The target was a DUF4402 domain-containing protein: MKSVVVALIALFTLHLAYNASSATTADISTHNSDQFYDINMEILVSGEITSKPRIILKVGGSGSIELSSDEDNYLIAVQTGSPQIESGEVLVPTSFDFTYETQGEAGKINTRMNLPLGQTVYLGSKTNMDGDVQLNASINVIAEAPKW

The starting binder was a nanobody (VHH), numbered sequentially along its chain: EVQLVESGGGLVEAGGSLRLSCVASGLTDSISNMAWFRQVPGQEREFVSHIRLSDGKTYYADSVKGRFTISRDNAKNAMYLQMNELKPDDTAVYYCAARIIDYEGGKIIMIIEFWGQGTQVTVSS

The predicted pose of the binder on its target:
């Protein structure tokens, strides 16, 4: 049985000072500033999901999750921008920096893209000796921090 | 780094009692809230009870109010669910959950959720 360890890293901006440009109108940005992104990720090793990290961020916010076990160590840093509208579709500017160590091998997947809502999107993969490491994510907008 | 381990599930006759335990380890000083959820196969996970660690305030789903009691032991980093007057409808896998919540200016800016592996509770009629 493997324990998953999550370390909370304070809001961390990457080397560049800002999130992706918020090109939406002021009205859209104002409405979205009180909302959250619900970000669900999948880490796959050799085609099998080994972890499904979840982070909920204030719109435009940043954060990171570290997942550690006896065999694996994963660190995912996420930056987000305000939602943008392109051709009638809502897209969220995101940056994912995924660093892993699994089965004695280390690697990185770094991806910047505008994500559609409600769809699991392939973010990248890296070939290791014992199989590929892959990251997928989905993002949704929620009106308030989920209560229990 | 937070790990949650549930225990105390089992088979019990209707009207009986069980006490579930959830032990947290790792970066437990940062945990803001702990909760119990339950799930029947093919259904969505259902809220059961929640305790806020800052002041110990407790919350219950209507279906368990008066029968279940959530409590904690700070010295042992443990949370408990005392389940009395069990009914067959309480049969489910029970999950312990925890949240780390970051604030800025009094407002939530980030939530990370942690879940245990679950413990089976079966109530026979």

None of these binders was made or assayed; all structures and binding effects are computed predictions.

The Ile112Phe/Phe114Asn variant had much weaker predicted binding than the starting design, which remained the reference. In the binder's CDR3, Ile112 had rested against target Ile65, whereas Phe114 had no consistent contact. The variant could not be placed reliably on the target. A phenyl ring may have been too bulky at 112, but its effect was not separated from that of Asn114.

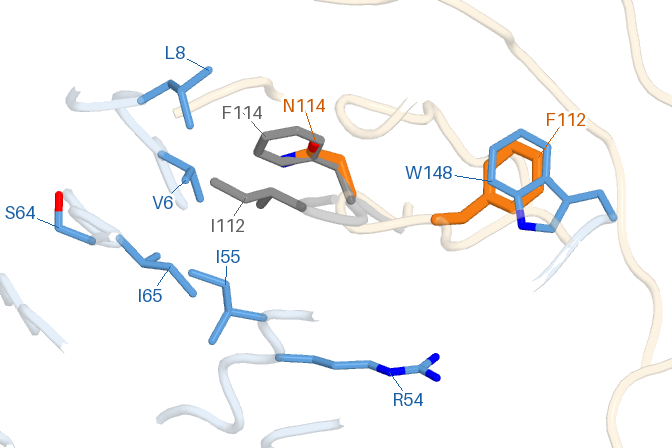
Ile112Phe/Phe114Asn is overlaid on the reference pose near target Ile55 and Ile65, with old side chains gray, new ones orange and target residues blue. In every panel, a dashed line is a polar contact in that particular model; some don't hold up in repeat predictions, and the text doesn't count them.

Leu27Ile/Ile109Leu left predicted affinity about the same and was not retained. Binder residue 27, in CDR1, had no stable contact in either form. The pose shifted, and Leu109 lost the packing that Ile109 had made against target Lys58 but kept the hydrogen bond between their backbones. This suggested that the main chain mattered more here than the side chain's shape.

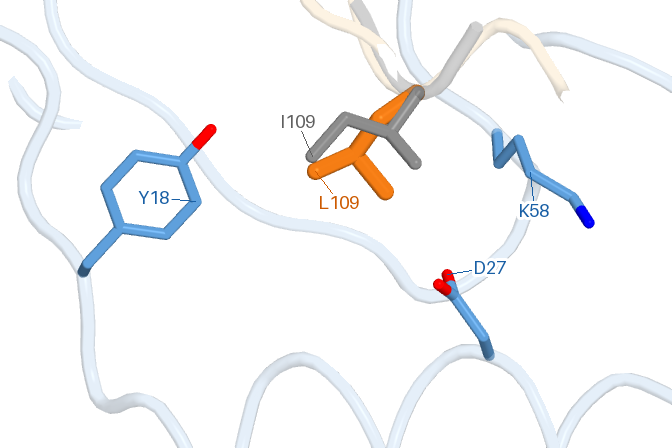
Ile109Leu is shown near target Lys58, with the old binder overlaid on the new pose.

With Arg99Met/Glu104Ile, predicted affinity decreased sharply, and the reference stood. Binder Arg99 had hydrogen-bonded to the backbone of target Pro146 and lain against Pro146 and Trp148, while binder Glu104 had no regular partner. The variant had no dependable pose. Methionine lacks arginine's hydrogen-bond donors, making position 99 the likelier cause, although neither substitution was tried alone.

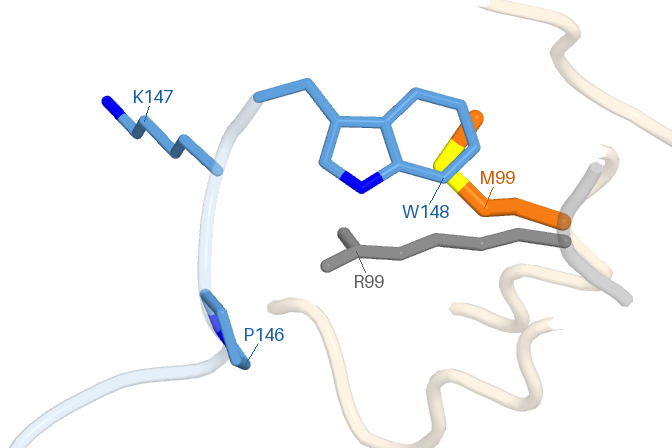
Arg99Met is overlaid on the reference pose beside target Pro146, Lys147 and Trp148.

Predicted binding was essentially unchanged by Glu104Leu/Ile111Val, which was not carried forward. In a shifted pose, binder Leu104 only grazed target Met1 and Lys2. Binder Val111 preserved the backbone hydrogen bond and packing with target Ile56 but, being shorter, no longer packed against Ala145. That contact appeared dispensable.

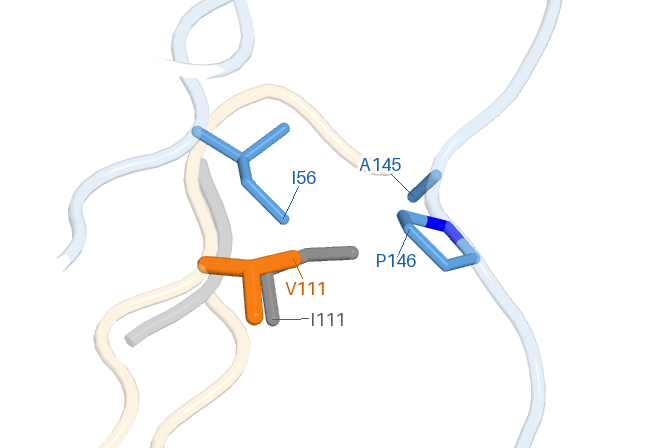
Ile111Val is shown with target Ile56, Ala145 and Pro146.

The Ile112Tyr variant was expected to be a weaker binder and was set aside. Where isoleucine had given a nonpolar contact with target Ile65, tyrosine left the binder's placement uncertain. Together with the phenylalanine variant, this suggested that the site accommodated an aliphatic side chain better than an aromatic ring.

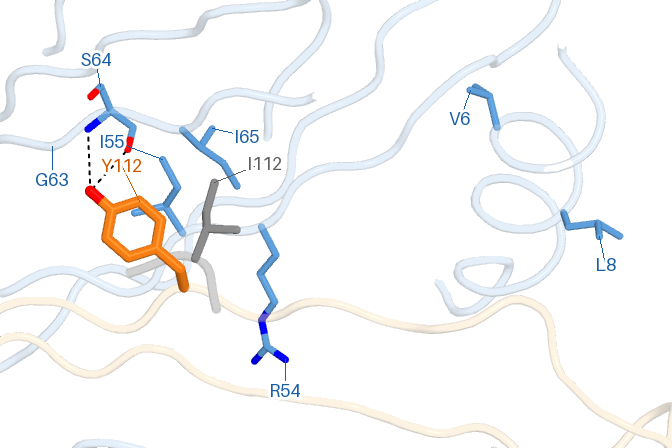
Ile112Tyr is shown among target Arg54, Ile55 and Ile65.

Met110Ile decreased predicted affinity, so methionine stayed. Binder Met110 had contacted target Ile55, Leu57 and Gly63; isoleucine kept Leu57 and reached Ala10 but lost the others. Both side chains are hydrophobic, so the difference probably lay in shape, with the long, flexible methionine spanning the target's strands more readily.

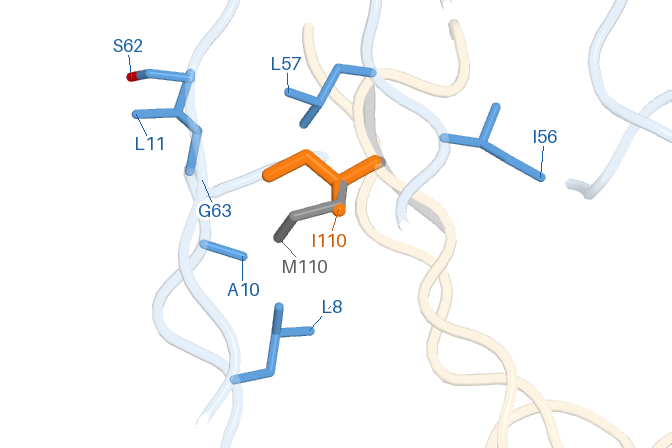
Met110Ile is shown with target Ala10, Leu57 and Gly63.

For Ile109Pro/Met110Glu, predicted binding was far weaker, and the pair was dropped. No reliable complex emerged, and either substitution could have been responsible. Proline has no amide hydrogen and could have disrupted the backbone pairing with target Lys58, while glutamate would have brought a charge against the nonpolar target residues Ile55 and Leu57.

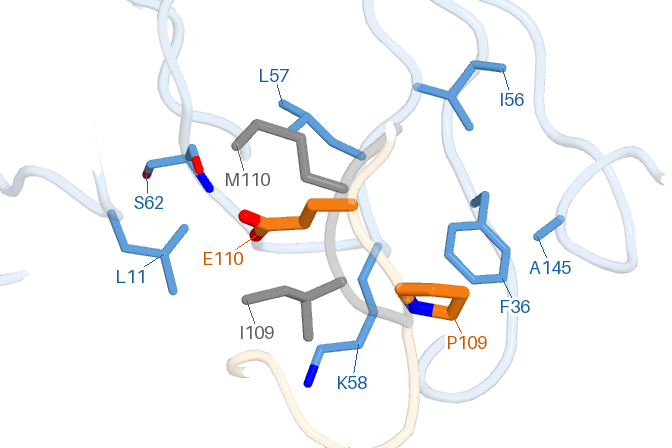
Ile109Pro/Met110Glu is overlaid on the reference pose near target Ile56, Leu57 and Lys58.

Ala98Leu/Ile108Pro increased predicted affinity and became the reference. Binder residue 98 only brushed target Trp148 before and after, and Pro108 made lighter contact with target Phe36 and Ala145 than isoleucine had. These contacts did not explain the gain. Proline may have stiffened CDR3 in a suitable shape, but neither substitution could be credited individually.

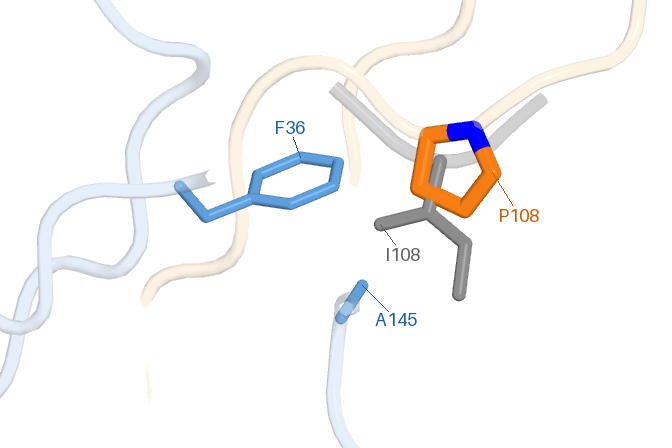
Ile108Pro is shown beside target Phe36 and Ala145.

The Gly26Asn/Arg99Tyr variant was expected to be a much weaker binder than the new reference and was discarded. Binder Gly26 had formed a main-chain hydrogen bond with target Ser68. Binder Arg99, despite lying near the like-charged target Arg54, had bonded to the Pro146 backbone and contacted Trp148. The variant's pose was unresolved. The loss again pointed to a need for arginine, though replacing the flexible glycine may also have contributed.

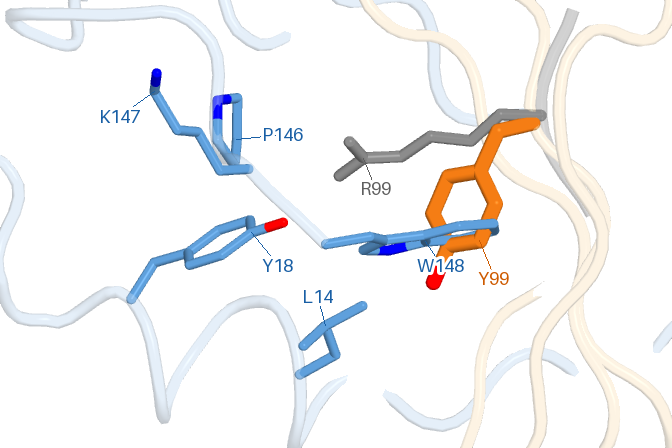
Arg99Tyr is overlaid on the reference pose near target Pro146, Lys147 and Trp148.

Predicted binding was stronger with Asp29Ser/Asn33Ile, and both CDR1 substitutions were carried forward. Binder Asp29 had scarcely reached target Ile65, whereas Ser29 hydrogen-bonded to the backbone of target Glu66. Binder Ile33 lay against target Trp148, as asparagine had. The pose shifted, and binder His50 gained a hydrogen bond to the Trp148 backbone. A neutral hydroxyl near an acidic residue and a nonpolar neighbor for the indole ring were both plausible benefits.

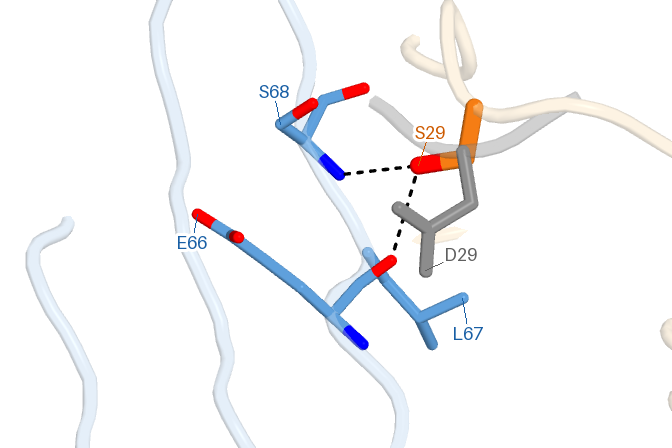
Asp29Ser is shown with target Glu66, Leu67 and Ser68, with the old binder overlaid on the new pose.

Gly26Asn/Glu113Ile caused a large decrease in predicted affinity and was not kept. In this reference, binder Gly26 only skimmed target Ser68 and Ser69. Binder Glu113 held target Arg54 through a salt bridge, a backbone hydrogen bond and packing, and also contacted Trp148. The variant could not be positioned with confidence. Losing the charge pair was a likely cause, but Gly26Asn had now appeared in both this and an earlier steep decline and could not be excluded.

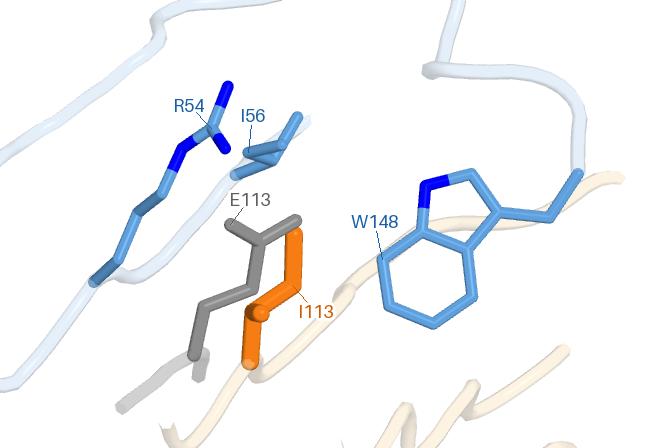
Glu113Ile is shown with target Arg54, Ile56 and Trp148.

Met110Val/Ile112Val gave weaker predicted binding, leaving the reference in place. Binder Val110 retained target Leu57 but lost Ile55, Gly63 and Ser64, and binder Val112 retained target Ile65 but lost Ile55. Packing between binder Glu1 and target Tyr74 also disappeared. The valines were probably too short to cover this hydrophobic patch.

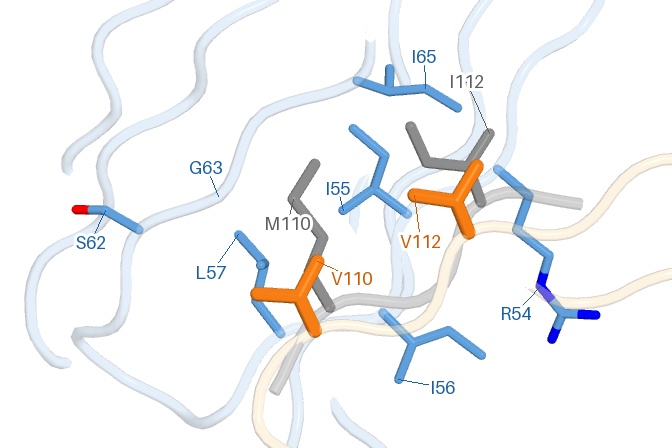
Met110Val/Ile112Val is shown with target Ile55, Leu57, Gly63 and Ile65.

With Ser29Gly/Ala97Leu, predicted binding was much weaker, and neither substitution was retained. Gly29 lost the hydrogen bond to target Glu66, and Leu97 lost alanine's contact with target Trp148. Binder His50 and Arg99 also lost their hydrogen bonds to target Trp148 and Pro146, respectively, and binder Glu113 no longer lay against Trp148. This pattern suggested that leucine crowded the tryptophan's pocket, although Ser29Gly may have shared the cost.

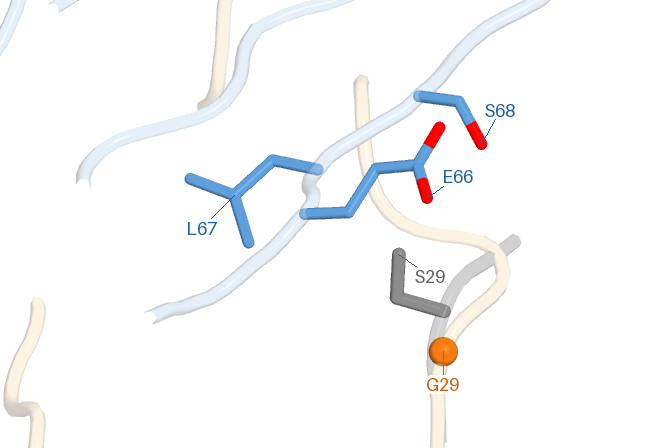
Ser29Gly is shown beside target Glu66, Leu67 and Ser68.

The Gly26Phe variant was expected to be a stronger binder and became the reference. In place of glycine's faint contacts with target Ser68 and Ser69, phenylalanine packed against target Leu67. Binder Leu27 gained a main-chain hydrogen bond with target Ser68. Binder Val2 bonded through its backbone to target Ser51 and replaced binder Glu1 against target Tyr74. The new hydrophobic contact probably helped seat CDR1 and the neighboring N terminus.

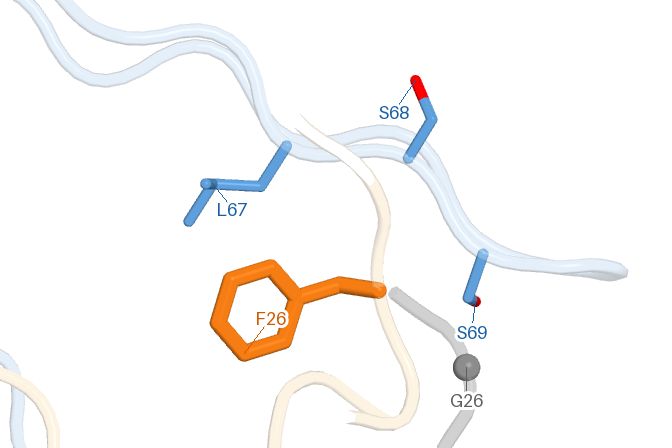
Gly26Phe is shown with target Leu67, Ser68 and Ser69.

Pro108Met made no appreciable difference to predicted affinity, and proline was kept. Methionine settled against target Phe36, which proline had only grazed. The added contact either mattered little or was offset by greater loop flexibility.

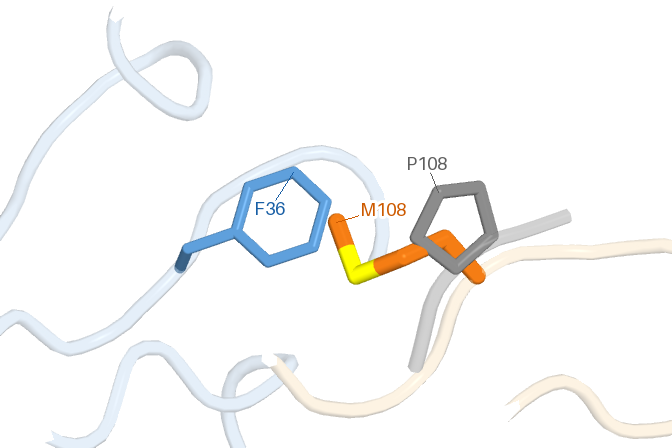
Pro108Met is shown beside target Phe36.

The best design overall carried Gly26Phe/Asp29Ser/Asn33Ile/Ala98Leu/Ile108Pro. Its predicted binding was far stronger than that of the starting design, and its interface was modelled with confidence.

Its sequence was: EVQLVESGGGLVEAGGSLRLSCVASFLTSSISIMAWFRQVPGQEREFVSHIRLSDGKTYYADSVKGRFTISRDNAKNAMYLQMNELKPDDTAVYYCALRIIDYEGGKPIMIIEFWGQGTQVTVSS

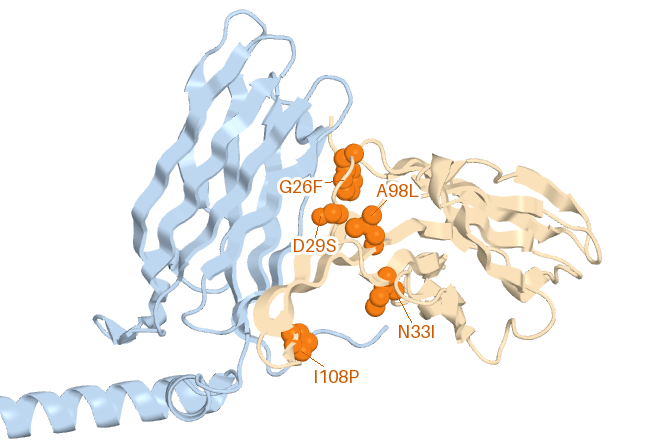
The final complex is shown with the target pale blue, the binder pale orange and the side chains that differ from the start as orange spheres.

Overall, the predictions favored a binder whose CDR3 backbone, at 109, 111 and 113, paired with target Lys58, Ile56 and Arg54. Conservative aliphatic substitutions were tolerated at 109 and 111. The preferred side chains alongside were a long, flexible Met110 and an aliphatic Ile112 over target Ile55, Leu57 and Ile65, and an acidic Glu113 opposite target Arg54.

They also favored enclosing target Trp148 with binder Ile33, Ala35, Phe37, Phe47 and a small Ala97, while binder His50 and Arg99 hydrogen-bonded to the target backbone. In CDR1, a hydrophobic Phe26 against target Leu67 was the only gain traced to a single substitution. Ser29 with Ile33, and Leu98 with Pro108, were supported only as pairs; the Ser29 hydrogen bond was not among the final contacts, and methionine served about as well at 108.

The predictions disfavored aromatic rings at binder position 112 and shorter, branched residues at 110. On the less certain evidence of paired substitutions, they also argued against proline at 109, a negative charge at 110, bulk at 97, asparagine at 26, and replacing Arg99 or Glu113.